Designing a small helical binder for a Mut7-C RNase domain

The binder covers a largely helical surface of the Mut7-C RNase domain-containing protein from Nitrospirota, where aromatic and aliphatic side chains lie among lysines and arginines. It is a 73-residue minibinder that meets this surface with two helices and the loop between them.

Target sequence: MKFIADAMLGRLAKWLRILGFDVLYYPDVEDKEVLRIARQQERTILTRDTRLSKSKGLPGVIFINKDDVFDQLGQIGTLLDLRNAGLCGRCAICNGLLVDVSQKEEVRDIVPEFIYISSAGFKRCQNCGKVYWEGSHHRRIMERVEEVLSASSEQMAGGEEDKH

Starting binder: GMSKEEIEKEFEKAIKKLRIEMEREIDEKWDEADKYKDSDDYFDVYEAIQNEVEEEFDEEYKEMKKEYKKLLQ

The predicted pose of the binder on its target:
């Protein structure tokens, strides 16, 4: 499933890219252009504006009514599998595909030497060339996602174990 | 006194230990930053912290490598 975010959802778009989702985002985009791209590329629109949902021929619309990005992730997490979308599959900066670097030597002169020799592997954005590696930010990202999903899970599970 | 193989094995252990120390320092600085930042700045602040710590540990690694190379001479 592919997405395009309206101008108000830049932080959510960045989070979703990190989690592996294909999300277009342009900070100054007009509603007409969002609609055009959504139809042309069959993208679900992420928006805070209900007026976009009234247009014909849309592949889909997800209305985001939260202000805080983690509350937004909680909302969209009821519709998407945030754990299993392919973490670190997309460049957070430009939405380019991240591909495994098959020959580590390709990034030798790009990353700090210590990172080069102490990392198990690398990914590189096909569009902008930014190099990524596994580290503590990956773990912290998933810890935050787990916190968000646990809050949603408590709401859904309340009917069986705890009637209070 | 130590064989080449023993020195190389100790160097590999030191690299792993240094990596663990770097990751811990990044986590500690992120915890401090997290107390005072809203979610909108999350990645920019954390990326800056990570880059700074990684640069610091890269310099420490280079010094450690020089010392281990002396042992192999």
């Amino acid at each position: 499933m592919k997405f395009i975010a309206d101008a108000m959802l830049g932080r959510l778009a960045k989070w979703l890219r990190i989690l592996g989702f294909d999300v277009l985002y342009y900070p100054d985009v007009e509603d007409k252009e969002v609609l055009r791209i959504a139809r042309q590329q069959e993208r679900t629109i992420l928006t805070r504006d209900t007026r976009l949902s009234k247009s014909k021929g849309l592949p889909g619309v997800i209305f985001i009514n939260k202000d805080d990005v983690f509350d937004q992730l909680g909302q969209i997490g009821t519709l998407l599998d945030l754990r299993n979308a392919g973490l670190c599959g997309r460049c957070a900066i430009c939405n380019g595909l991240l591909v495994d670097v098959s020959q580590k030597e390709e990034v030798r002169d790009i990353v700090p030497e210590f990172i080069y020799i102490s990392s198990a592997g690398f990914k590189r954005c096909q569009n902008c060339g930014k190099v990524y590696w596994e580290g503590s930010h990956h773990r912290r990202i998933m810890e935050r996602v787990e916190e968000v999903l646990s809050a949603s899970s408590e709401q859904m599970a309340g009917g069986e174990e705890d009637k209070h | 006194g130590m064989s080449k193989e023993e020195i190389e094995k100790e160097f590999e252990k030191a690299i792993k230990k240094l990596r663990i120390e770097m990751e811990r320092e990044i986590d500690e600085k992120w915890d401090e930053a997290d107390k005072y930042k809203d979610s909108d700045d999350y990645f920019d602040v954390y990326e800056a912290i990570q880059n700074e710590v990684e640069e610091e540990f890269d310099e420490e690694y280079k010094e450690m490598k020089k010392e281990y190379k002396k042992l192999l001479q």

The structures and effects described here all come from computation, and none has been checked by experiment. Each trial makes substitutions in the incumbent, the best binder so far, and is compared with it.

What does Y42→F/E47→A do to the starting binder's second helix?

Prediction: Binding is about unchanged, so the starting design stays. Without its hydroxyl, the ring at 42 still lies against target W15 and F70 and also reaches R144. Alanine gives up the salt bridge from E47 to target K130, which suggests that this bridge is dispensable.

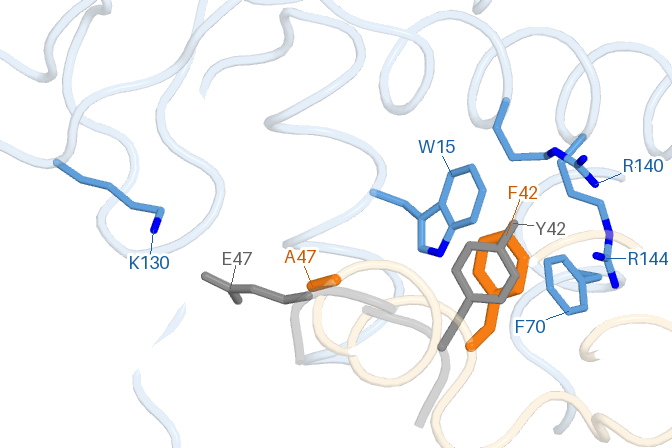
Y42→F/E47→A near target W15, F70, K130 and R144, with old side chains gray, new ones orange and target residues blue. The close-ups each come from a single predicted structure, whose polar contacts are dashed; the text counts only contacts that most of the models share.

How does I26→D/D58→P fare, with a change in each helix?

Prediction: The pair is very harmful and is dropped. Originally I26 grazes target S136, while D58 rests against P112 and F114 and hydrogen-bonds to the target backbone at E113 and F114. The variant has no reliable modelled placement. Proline may disrupt the second helix, though the new charge at 26 could also contribute.

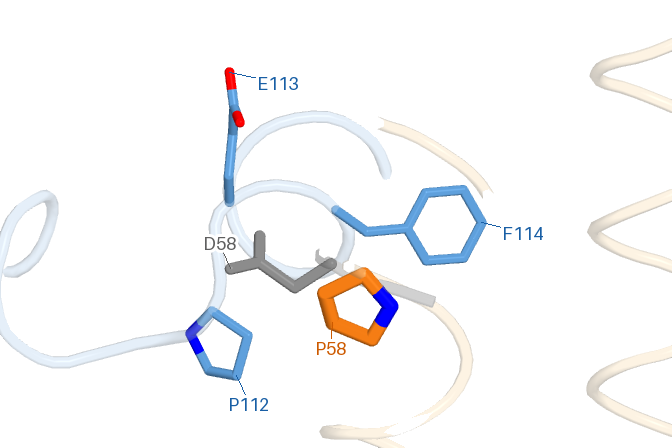
D58→P with target P112, E113 and F114.

What follows from D44→L/K62→N, which removes two charges from the second helix?

Prediction: Binding is weaker, and the incumbent stands. Leucine cannot replace the salt bridge from D44 to target K14 and finds no lasting partner. Position 62 only brushes target E113 with either residue, so the lost bridge is the likelier cause.

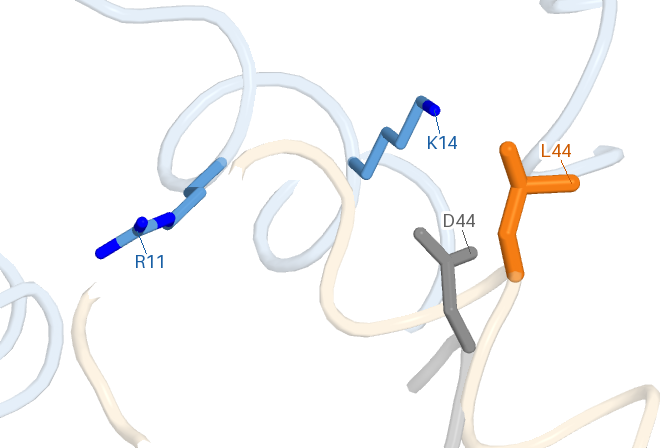
D44→L with target R11 and K14.

And I15→M/D27→K, on the first helix?

Prediction: The pair is harmless but brings no gain, so it is not kept. Methionine only skims target I117, against which isoleucine sat, and lysine loses the salt bridge from D27 to target R139. New packing by binder F43 and Y46 may offset these losses.

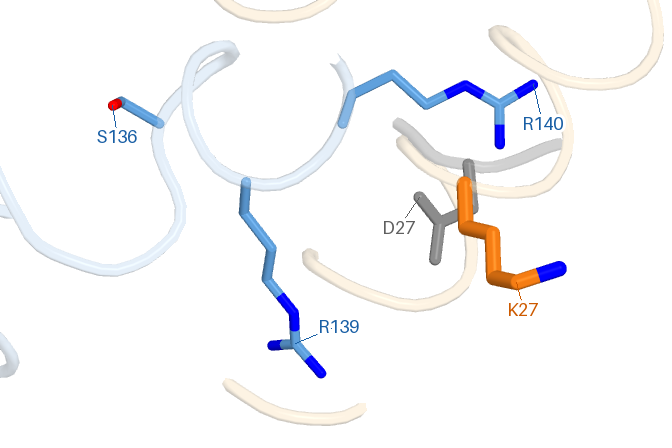
D27→K with target S136, R139 and R140.

Does S39→N matter in the connecting loop?

Prediction: It makes little difference, and serine stays. S39 touches target F70, whereas asparagine has no persistent contact, so that touch seems to contribute little.

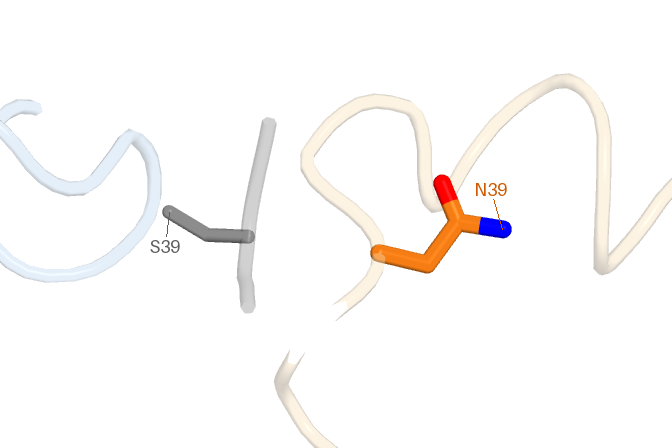
S39→N, with the old binder laid onto the new pose and no target residue near enough to draw.

What happens with F43→L, near the start of the second helix?

Prediction: Binding is stronger, and this design becomes the incumbent. Leucine sits against the same target residues as phenylalanine: K14, W15, I18 and I141. Meanwhile binder Y46 gains contact with target R140, and Q50 with target H137. A smaller hydrophobic side chain may fit this patch better and let the helix settle.

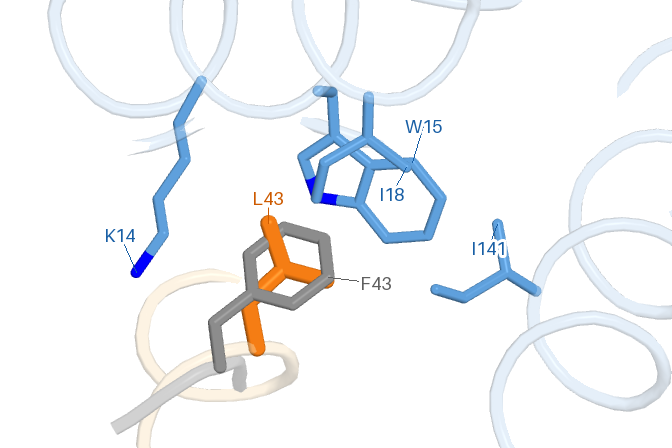
F43→L with target K14, W15, I18 and I141.

With L43 in place, what does D31→Y/D40→E do?

Prediction: Binding holds level, and the pair is set aside. Tyrosine loses the salt bridge from D31 to target R140. In the loop, glutamate keeps the backbone hydrogen bond to target R11 and adds a salt bridge to it, but lies near the like charge of target D68. Gains and losses may cancel.

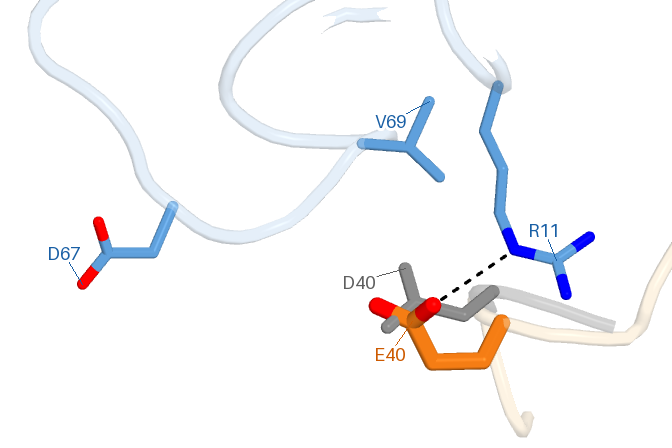
D40→E with target R11, D67 and V69.

How does the aromatic exchange W30→Y/Y42→F turn out?

Prediction: It is helpful, and both substitutions join L43 in a new incumbent. Where W30 lay against only target R140, tyrosine also reaches S136 and H137, and binder E23 gains hydrogen bonds with S136. F42 keeps target F70 and R144 but leaves W15. A better fit of the smaller ring at 30 is plausible, although neither change is tested alone.

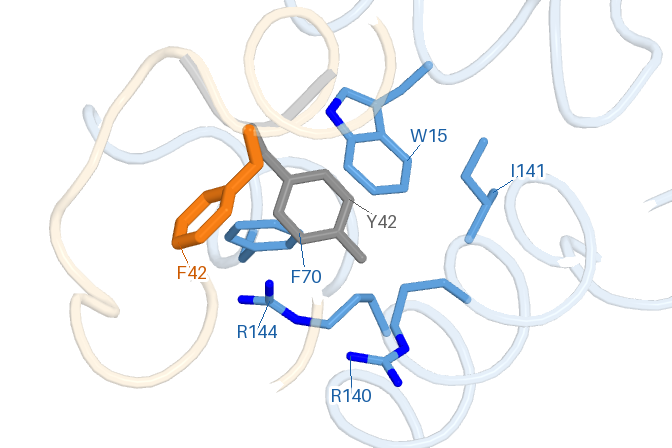
Y42→F with target W15, F70, R140, I141 and R144.

What about Q50→I/D58→N, further along the second helix?

Prediction: Binding weakens, so neither is adopted. N58 preserves the contacts of aspartate. Isoleucine keeps glutamine's contact with target H137 and adds S136, while binder E23 loses its hydrogen bonds to that serine. The branched, nonpolar side chain may be disturbing a polar site.

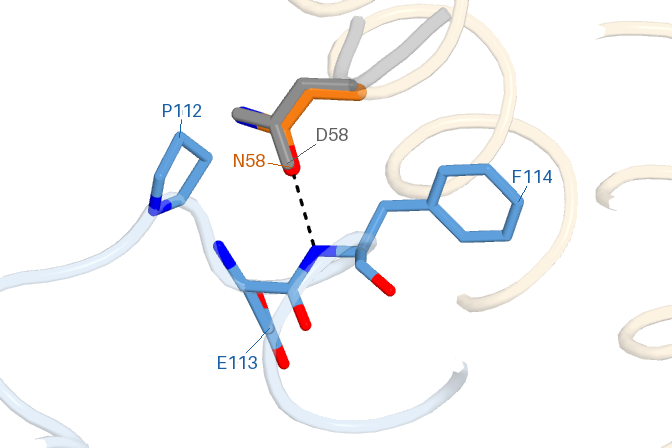
D58→N with target P112, E113 and F114.

What does D58→N do alone?

Prediction: It is harmless, with no advantage, and D58 remains. Asparagine still packs against target P112 and F114 and bonds to the backbone of E113 and F114, so the charge appears unnecessary. This points to Q50→I as the source of the previous loss.

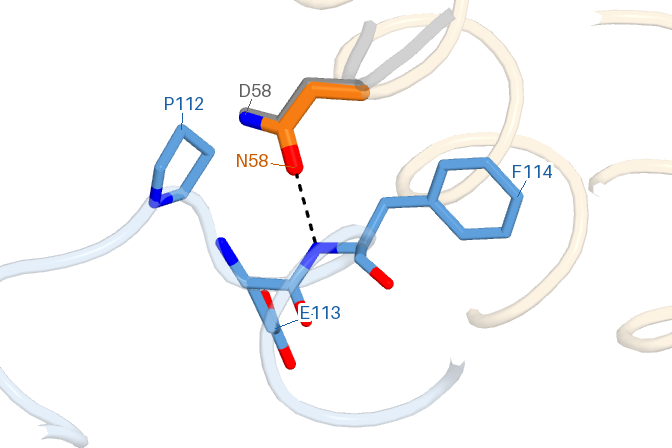
D58→N as a single substitution, with target P112, E113 and F114.

Does I20→A/S39→N change anything?

Prediction: Binding stays much the same, as does the incumbent. Neither the first-helix position nor the loop position now has lasting contact with the target, before or after substitution, which probably explains the tolerance.

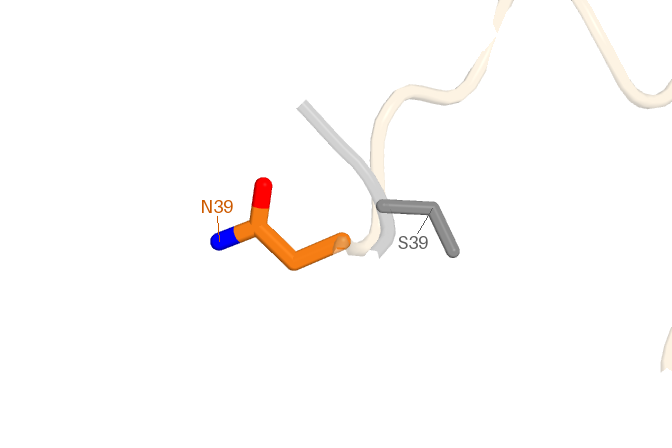
S39→N, with no target residue within drawing range.

What comes of Y30→T/F42→Y?

Prediction: The pair is expected to hurt and is discarded. Threonine retains target R140 but loses S136 and H137, and tyrosine at 42 retains target F70 but loses R144. Binder I26 and D27 also lose contacts with S136. Threonine may be too short to replace the ring, though the restored hydroxyl at 42 could share the blame.

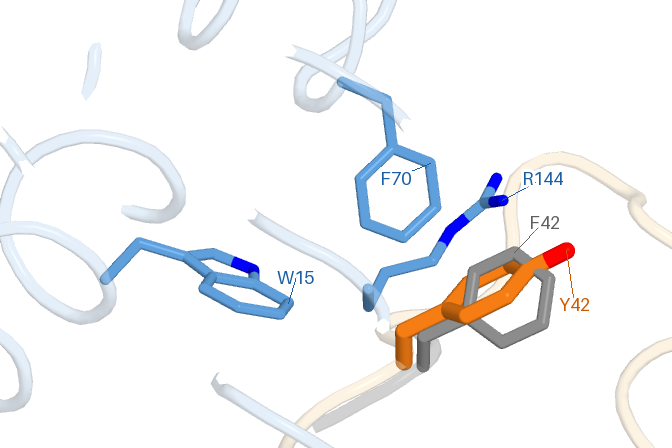
F42→Y with target W15, F70 and R144.

How does the loop respond to D40→N?

Prediction: There is no appreciable change in binding, and aspartate stays. Asparagine keeps the backbone hydrogen bond to target R11, removes the like-charge pairing with D68 and bonds to the backbone of V69. The contacts look more favorable and do not explain the flat result.

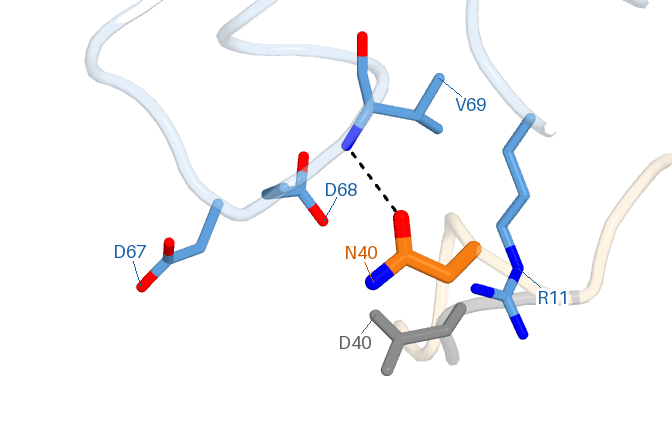
D40→N with target R11, D67, D68 and V69.

And S3→T, near the binder's amino terminus?

Prediction: The effect is negligible, and it is not carried forward. Neither serine nor threonine engages the target here.

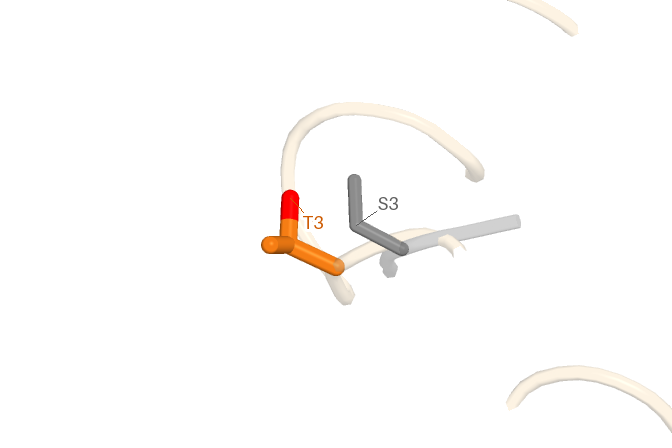
S3→T, with no target residue close enough to show.

What does R19→F/M22→R do in the middle of the first helix?

Prediction: Binding is much weaker, and the incumbent is retained. Phenylalanine still lies against target F114 and S118 but cannot make arginine's hydrogen bonds to S118, S119 and the backbone of E134. Arginine at 22 puts a charge against hydrophobic target F114 and I115, where methionine sat. Binder E23 also loses its bonds to target S136. Either substitution could be costly.

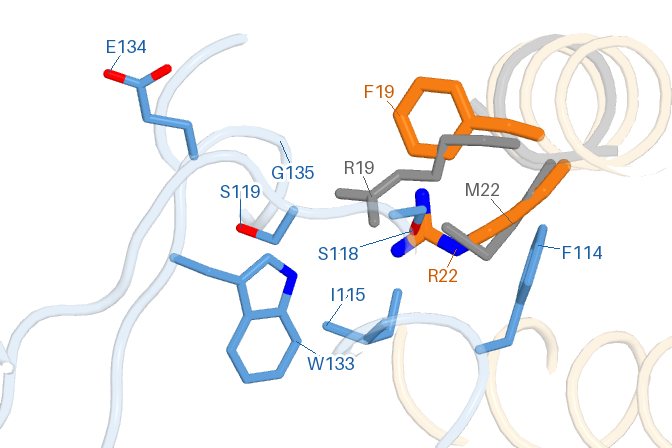
R19→F/M22→R with target F114, I115, S118, S119 and E134.

Where does E23→Q/L43→F lead?

Prediction: It is harmful and is not kept. Glutamine only grazes target G135 and R139, without glutamate's hydrogen bonds to S136. Phenylalanine covers leucine's patch and also touches target A92. Since it was already the poorer residue at 43, the cost of E23→Q itself is uncertain.

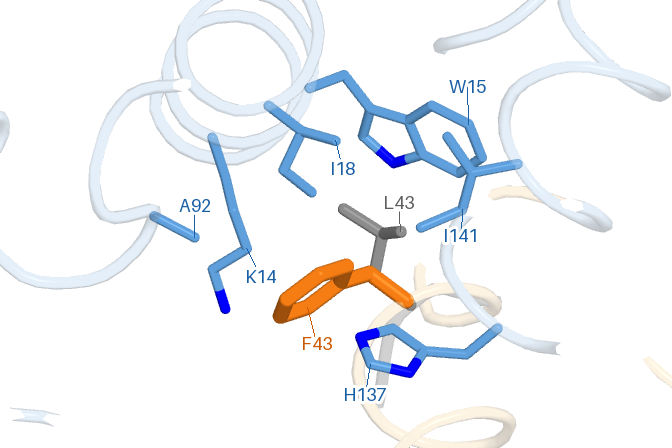
L43→F with target K14, W15, I18, A92 and I141.

What is the effect of I15→T/Q50→H?

Prediction: Weaker binding results, leaving the incumbent in place. Threonine scarcely reaches target I117, against which isoleucine packed. Histidine meets target H137 as glutamine did, but binder E23 and I26 lose some contact with target S136. Methionine at 15 also packed loosely without an overall penalty, which casts some suspicion on position 50.

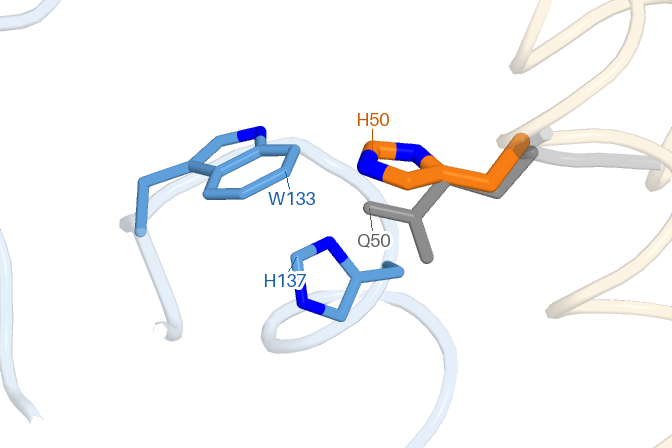
Q50→H with target W133 and H137.

How does L43→S compare?

Prediction: It is expected to hurt badly, so leucine stays. Serine hydrogen-bonds to target K14 but gives up the packing against K14, W15, I18 and I141. Taken with phenylalanine, this suggests that the patch needs a hydrophobic side chain of moderate size.

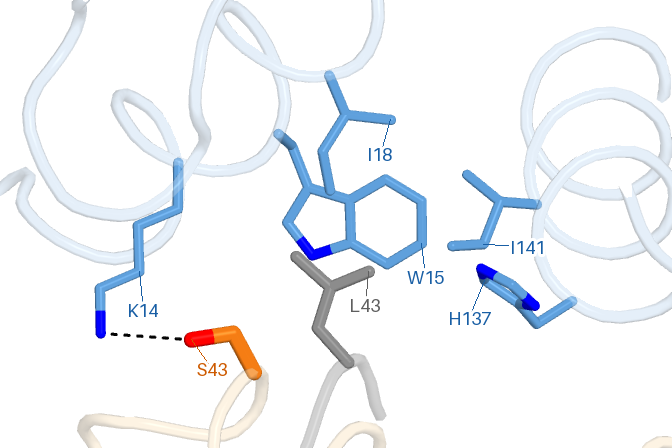
L43→S with target K14, W15, I18 and I141.

What happens with D40→Y/D58→M?

Prediction: Binding is weaker, and the pair is dropped. Tyrosine loses the loop's backbone hydrogen bond from position 40 to target R11. Methionine lies against target P112 and I115 but cannot reproduce the bonds to the backbone of E113 and F114, and binder F57 leaves F114. Both positions tolerate asparagine, so lost hydrogen bonding is a plausible cause at either.

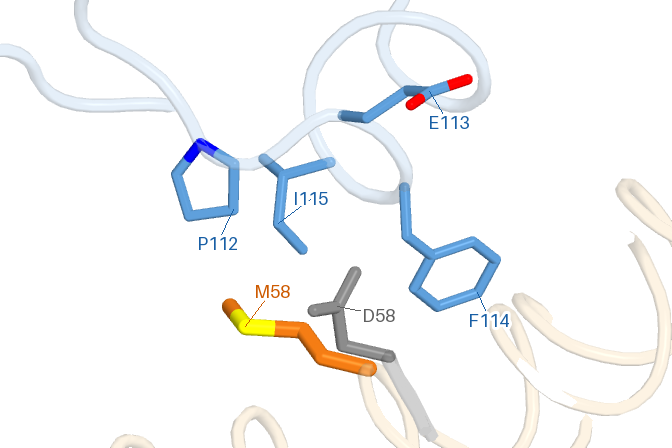
D58→M with target P112, E113, F114 and I115.

The best design overall carries W30→Y/Y42→F/F43→L. Its predicted binding is stronger than that of the start, and its interface is modelled with confidence.

Final binder: GMSKEEIEKEFEKAIKKLRIEMEREIDEKYDEADKYKDSDDFLDVYEAIQNEVEEEFDEEYKEMKKEYKKLLQ

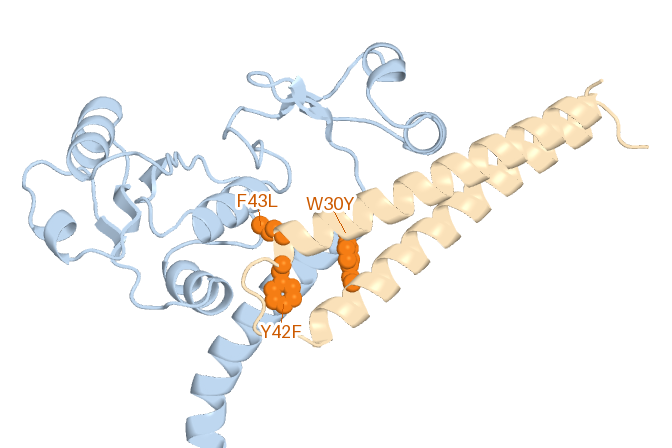
The final complex, with the target pale blue, the binder pale orange and the side chains that differ from the start as orange spheres.

The predictions favor a medium-sized hydrophobic residue at binder position 43, against target K14, W15, I18 and I141. Leucine does best there, phenylalanine less well and serine far worse. They also favor Y30 over target S136, H137 and R140, together with F42 against target F70 and R144. Around target F114, the best design keeps binder L18, M22, F57 and Y61, though none is tested singly.

The favored polar groups are binder R19 by target S118 and S119, E23 by target S136, Q50 by target H137, and D44 opposite target K14, all on evidence from paired substitutions. At 58, aspartate or asparagine can bond to the target backbone, and position 40 accepts aspartate, glutamate or asparagine. Binder positions 3, 20, 39 and 47 appear tolerant.

The predictions argue against a small polar residue at 43 and, less directly, against proline at 58, a charge at 22, a short side chain at 30, and nonpolar replacements for the polar groups above.